Engineer: The target is pyrimidine/purine nucleoside phosphorylase from Yersinia pestis bv. Antiqua: MLKFNEYFTGKVKSIGFDSDSIGPASVGVMEKGEYTFSTAKAEEMTVITGSLKVLIPGSPDWQTFMPGETFYIPGESEFNLQVAEASSYLCKYLS

The starting binder is a nanobody, numbered sequentially along its chain: QVQLVESGGALVQPGGSLRLSCAASGFTFKYSLMSWYRQAPGKEREWVAAISIRSGATSYEDSVKGRFTISRDDARNTVYLQMNSLKPEDTAVYYCARELLSLYSKETYWGQGTQVTVSS

Computed backbone of the complex, before any changes:
Amino acid sequence: MLKFNEYFTGKVKSIGFDSDSIGPASVGVMEKGEYTFSTAKAEEMTVITGSLKVLIPGSPDWQTFMPGETFYIPGESEFNLQVAEASSYLCKYLS
Amino acid sequence: QVQLVESGGALVQPGGSLRLSCAASGFTFKYSLMSWYRQAPGKEREWVAAISIRSGATSYEDSVKGRFTISRDDARNTVYLQMNSLKPEDTAVYYCARELLSLYSKETYWGQGTQVTVSS
């Protein structure tokens, strides 16, 4: 079953789904802005369009990820994003 | 498993004060957005206040601004709602909520609620 998610008064929207090939996942789009997200289980994000500037837990420095690039966030964490233009992503839920 | 247990609800007179507490377990509290909601008889559950993950930034529904204060104690895994200048329209069951804002999914977990009644 597809699951609609809406964050921050519509600035971030995603569709969650179960995939036979990659497991539980979501695809989403973010408007320009700054966001804080959290994790229960580890998550893998791949940028589809635009770019994501991420402050990964434990890192002193922001890192920018371009389309096709992947980053990981450990479970039970929070992280910050800076999004300079509308951007899209694939999130894989790692259990 | 996620558990949220509210306490501190009581009968008070208009103009009085109450402090609600919510003890949390089964998750990493300091990485969770915490909120209070309330539901009056015959009405939909409404958001009251929220406190952010690490920064402690707070936000409030307009009718409670200046009267209610949300706070958190990460060492005790507890979130509080200090309610001052209570009015009869504040009468409701108050619910603590954990909100998980992950890029995978947005989830809300609820406590059982505590009754607040404001009447003379």

How does it sit?

Analyst: Mostly through CDR3. Binder L103 lies among target M30, F37, M45, F79, Y89 and C91, while binder L101 rests on target Y7 and F8. CDR2 reaches target E78, and CDR1 target E76. All structures and binding effects here are computed estimates, not measurements.

Engineer: Evaluate how Y104V affects this binder compared with the start.

Analyst: It probably outperforms the start and becomes the running best. In CDR3, tyrosine lies against target P24, A25 and Y93. Valine keeps those and adds target E43, C91 and K92, though a backbone hydrogen bond to target S26 goes. The smaller side chain may settle closer.

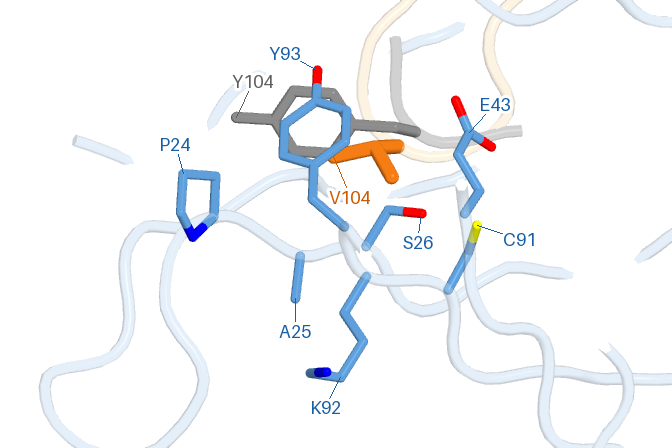
Y104V near target P24, E43, C91 and Y93, with the old side chain gray, the new one orange and target residues blue. The close-ups each come from a single predicted structure, whose polar contacts are dashed; only those that persist from model to model count as bonds in the text.

Engineer: Would the S102T variant be a stronger or a weaker candidate?

Analyst: Weaker, the prediction suggests. This CDR3 residue keeps its hydrogen bonds to target Y7 and E43, but its backbone pairing with target S38 gives way to packing. Binder L100 also loses target S38, T39 and A40, so the added methyl may displace the loop in this pose.

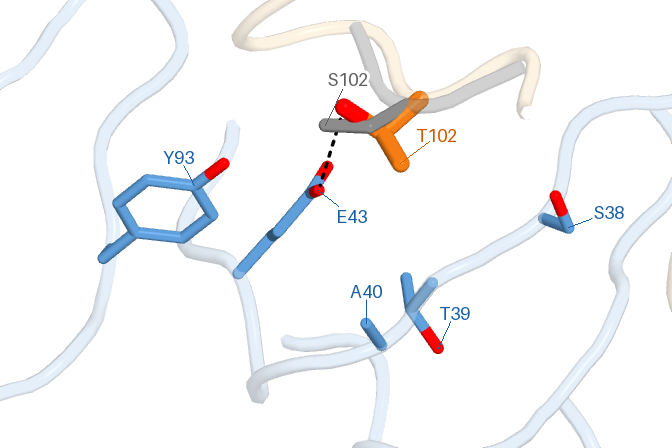
S102T beside target S38, T39, A40 and E43.

Engineer: Compare V104R with the running best: which binds more tightly?

Analyst: The running best, as modelled. Arginine gains a salt bridge to target D18 but gives up valine's contacts with target E43, C91 and K92, apparently a poor trade here.

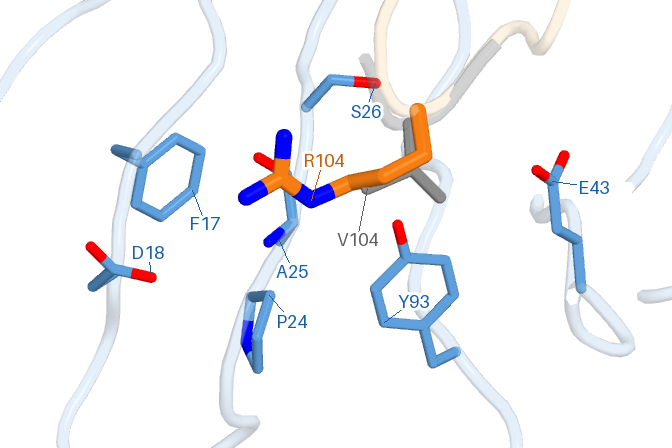
V104R with target D18, P24, E43 and Y93.

Engineer: Predict the direction in which L100R shifts affinity.

Analyst: Downward; predicted affinity drops. Leucine in CDR3 rests on target S38, T39 and A40, whereas arginine only grazes that stretch. CDR2 gains hydrogen bonds to target E78, but links to target E76 and K3 go. In this pose the new charge seems to lack a partner.

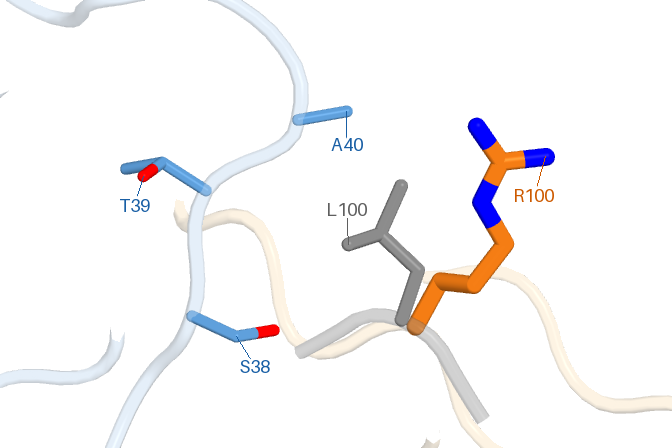
L100R beside target S38, T39 and A40.

Engineer: True or false: Y31N/I53N/L103Y/V104F would favor binding.

Analyst: False; it is predicted to disfavor binding strongly, with no reliable placement. Previously binder Y31 brushes target E76, binder I53 meets target E78, and binder L103 and V104 pack extensively. Two larger rings could crowd CDR3, but no single substitution can be blamed.

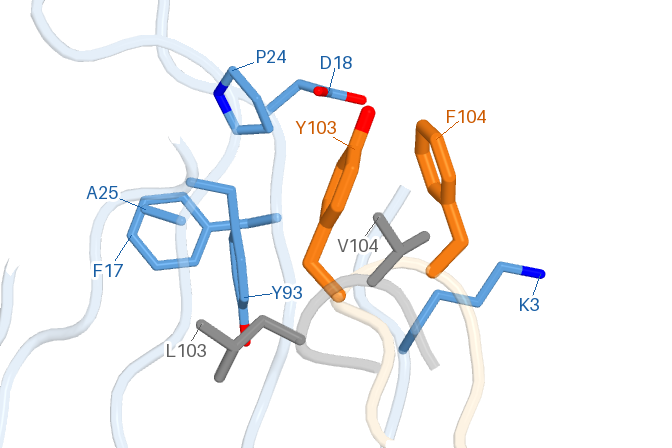
L103Y and V104F, with the old binder laid onto the new pose, near target F17, D18, P24 and Y93.

Engineer: How would binding shift with S32P/R54S/S102T/V104R?

Analyst: It is expected to strengthen, and this becomes the running best. P32 in CDR1 brushes target S38, and S54 in CDR2 hydrogen-bonds to target E78, which arginine hardly reaches. Binder T102 leans on target S38 but loses target E43. Binder R104 trades some packing for a salt bridge to target D18 and backbone bonds to target N5 and Y93. The pose shifts, bringing framework W47 onto target F8 and T9. S102T and V104R each lose alone, so the combination or its new pose presumably matters.

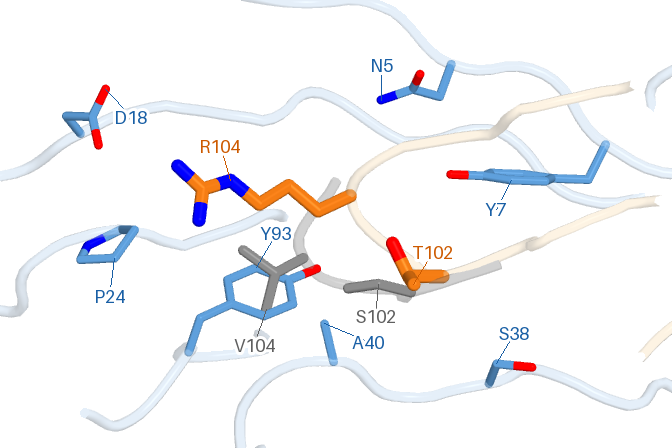
V104R and S102T with target N5, Y7, D18, S38 and Y93.

Engineer: Evaluate S52R against this new running best.

Analyst: It probably underperforms by a wide margin. Serine in CDR2 hydrogen-bonds to target E78; with arginine, no dependable pose emerges. Despite its complementary charge, it may be too long for the space.

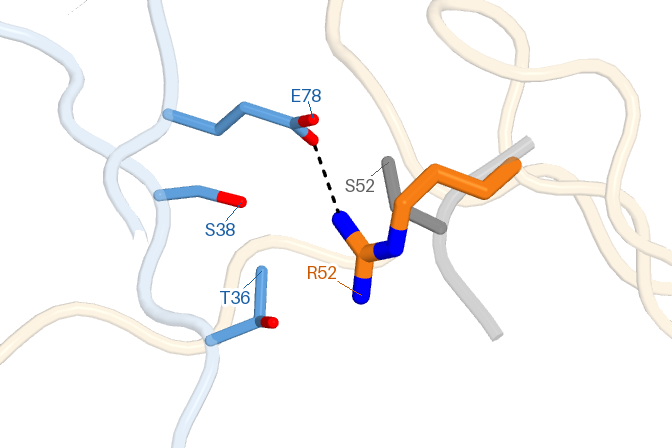
S52R near target T36, S38 and E78.

Engineer: Would R104Y make a stronger or a weaker candidate?

Analyst: Much weaker, by prediction. Tyrosine packs against target P24, A25 and Y93 but cannot keep the salt bridge to target D18. Binder W47 and L101 also let go of target F8, suggesting the disturbance spreads beyond this site.

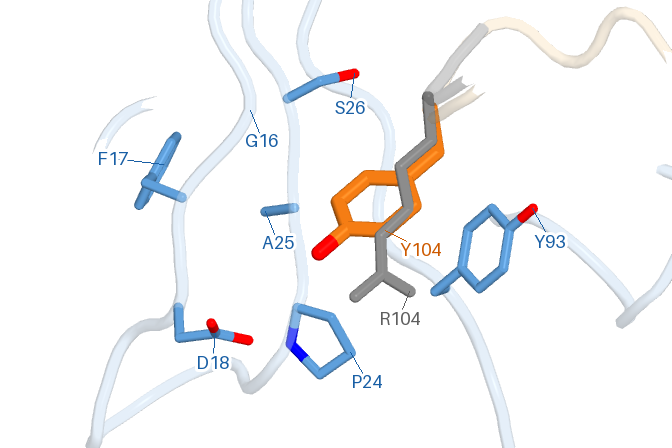
R104Y among target D18, P24, A25 and Y93.

Engineer: Which binds more tightly, T58I or the running best?

Analyst: Neither; they look equivalent as computed, so threonine stays. It has no stable target contact, and isoleucine only skims target E34. This CDR2 position appears peripheral.

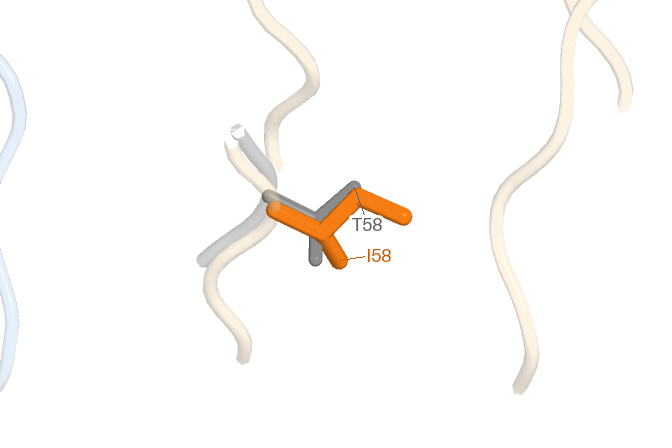
T58I, with no target residue close enough to be drawn.

Engineer: In which direction does S105Y move affinity?

Analyst: Neither; predicted affinity is about unchanged, and serine stays. Both residues bond to target Y7 through the CDR3 backbone, which may explain the tolerance. Elsewhere, binder D62 gains a salt bridge to target K11 while binder S54 loses target E78.

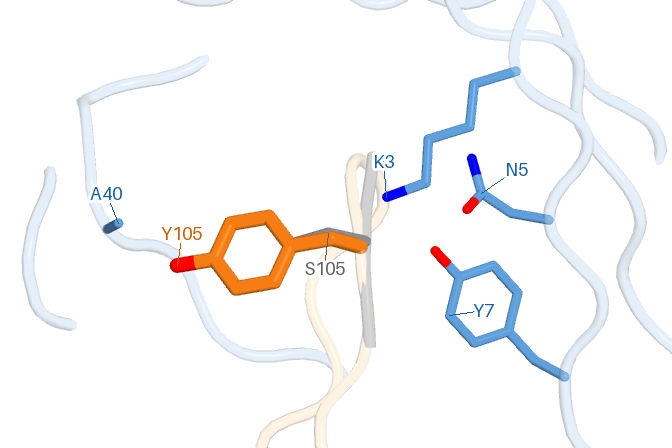
S105Y near target K3, N5, Y7 and A40.

Engineer: True or false: A57I/T102S/R104A/K106P would favor binding.

Analyst: False; modelled binding is far worse, and the pose is uncertain. A57 in CDR2 is only lightly engaged beforehand. In CDR3, serine drops a methyl beside target S38, alanine cannot pair with target D18, and proline replaces a lysine contacting target E6 and Y7. Their separate costs are unresolved.

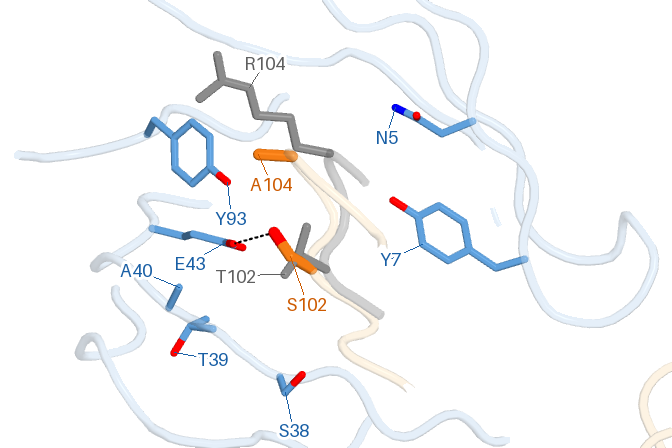
R104A and T102S with target N5, Y7, S38 and Y93.

Engineer: How would binding shift if the binder took on L101T?

Analyst: It is expected to weaken sharply, with no trustworthy pose. Leucine contacts target Y7, F8 and F37 while its backbone pairs with target S38. A short, polar threonine probably cannot cover that aromatic patch.

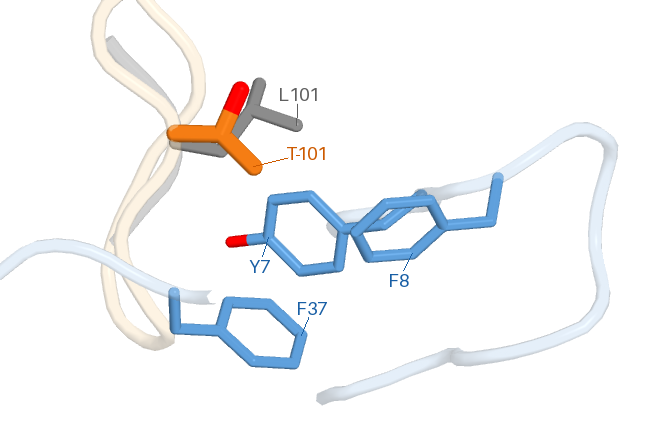
L101T beside target Y7, F8 and F37.

Engineer: Evaluate how L103W affects the binder.

Analyst: It probably falls far below the running best, and cannot be placed with confidence. Leucine nestles among target M30, F37, M45, F79 and Y89. Tryptophan is hydrophobic too, but likely too bulky for this pocket.

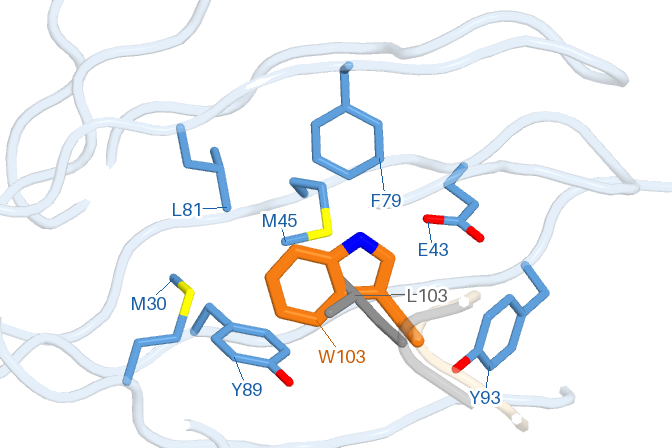
L103W among target M30, M45, F79 and Y89.

Engineer: Would L100R be stronger or weaker on the current running best?

Analyst: Much stronger, the prediction says, and it becomes the running best. Leucine now scarcely meets target S38, whereas arginine hydrogen-bonds to the target T39 backbone and forms a salt bridge with target E76. Binder R104 loses target D18 but gains a backbone bond to target K3. Unlike before, the shifted pose seems to offer arginine a partner with little packing to sacrifice.

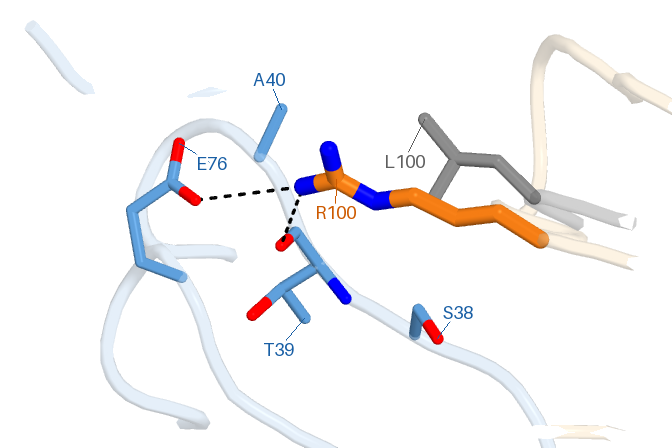
L100R with target S38, T39, A40 and E76.

Engineer: Compare K30R/P32Q/R100Y/K106P with the running best: which binds more tightly?

Analyst: The running best, by a large predicted margin. The two CDR1 positions have little or no contact either way. Binder Y100 bonds to the backbone of target T39 and A40 but lacks the bridge to target E76. Binder P106 packs against target N5 and Y7 but loses the bond to target E6. Either loss could contribute; neither is isolated.

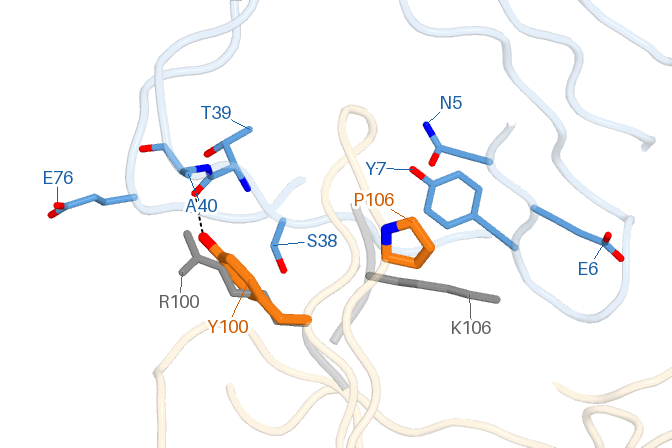
R100Y and K106P near target E6, Y7, T39 and E76.

Engineer: Predict the direction in which T102S shifts affinity.

Analyst: Steeply downward, as computed. Serine keeps the backbone bond to target Y7 but loses threonine's packing against target S38 and T39. Binder R100 loses its bridge to target E76, though binder K30 gains one. The methyl, unfavorable in the earlier pose, may brace the loop in this one.

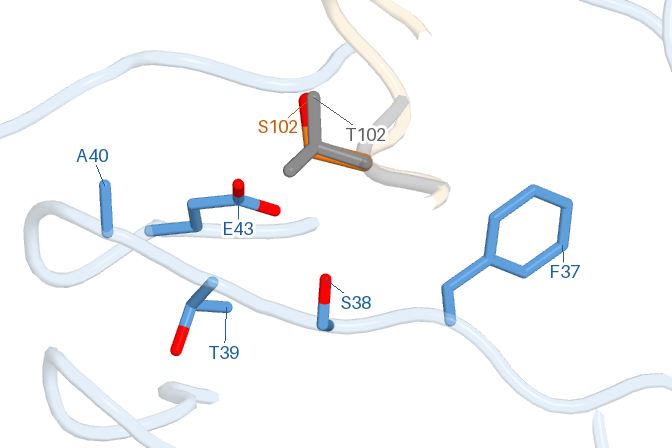
T102S beside target S38, T39 and E43.

Engineer: True or false: S55T would favor binding.

Analyst: False; it is predicted to disfavor binding. This CDR2 residue keeps its hydrogen bond to target E78 and adds packing there, yet contacts with target K3, T9 and T39 are lost elsewhere. The local contacts do not explain the drop.

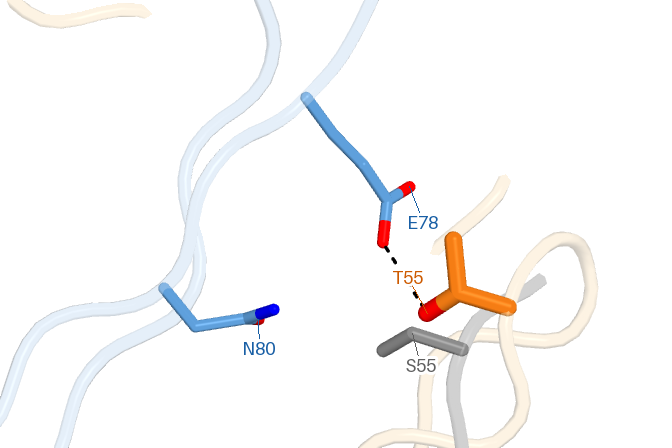
S55T next to target E78 and N80.

Engineer: Which design is best overall?

Analyst: The one carrying S32P/R54S/L100R/S102T/Y104R, predicted to be far better than the start, with a confidently modelled interface: QVQLVESGGALVQPGGSLRLSCAASGFTFKYPLMSWYRQAPGKEREWVAAISISSGATSYEDSVKGRFTISRDDARNTVYLQMNSLKPEDTAVYYCARERLTLRSKETYWGQGTQVTVSS

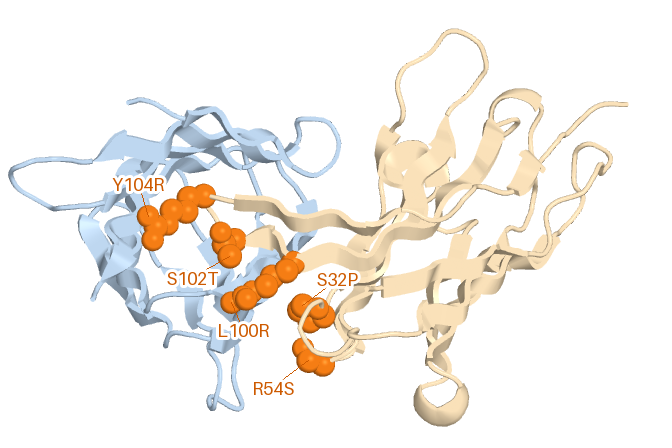
The whole final complex, with the target pale blue, the binder pale orange and side chains that differ from the start as orange spheres.

Engineer: What does this target want from a binder?

Analyst: The predictions favor a CDR3 anchored by two leucines: L101 on target Y7, F8 and F37, and L103 in the pocket around target M45, F79 and Y89. Backbone hydrogen bonds hold the loop to target Y7 and S38. In the final pose, they favor binder R100 pairing with target E76, binder T102 against target S38 and T39, and binder R104 on target Y93. Small hydroxyl side chains at binder S52, S54 and S55 surround target E78, while framework W47 covers target F8.

They disfavor threonine at binder position 101, tryptophan at 103, and larger residues at 52 or 55, while the substitutions at 58 and 105 make little difference. Preferences at binder positions 100, 102 and 104 appear to depend on the pose, so they need reassessing whenever it moves.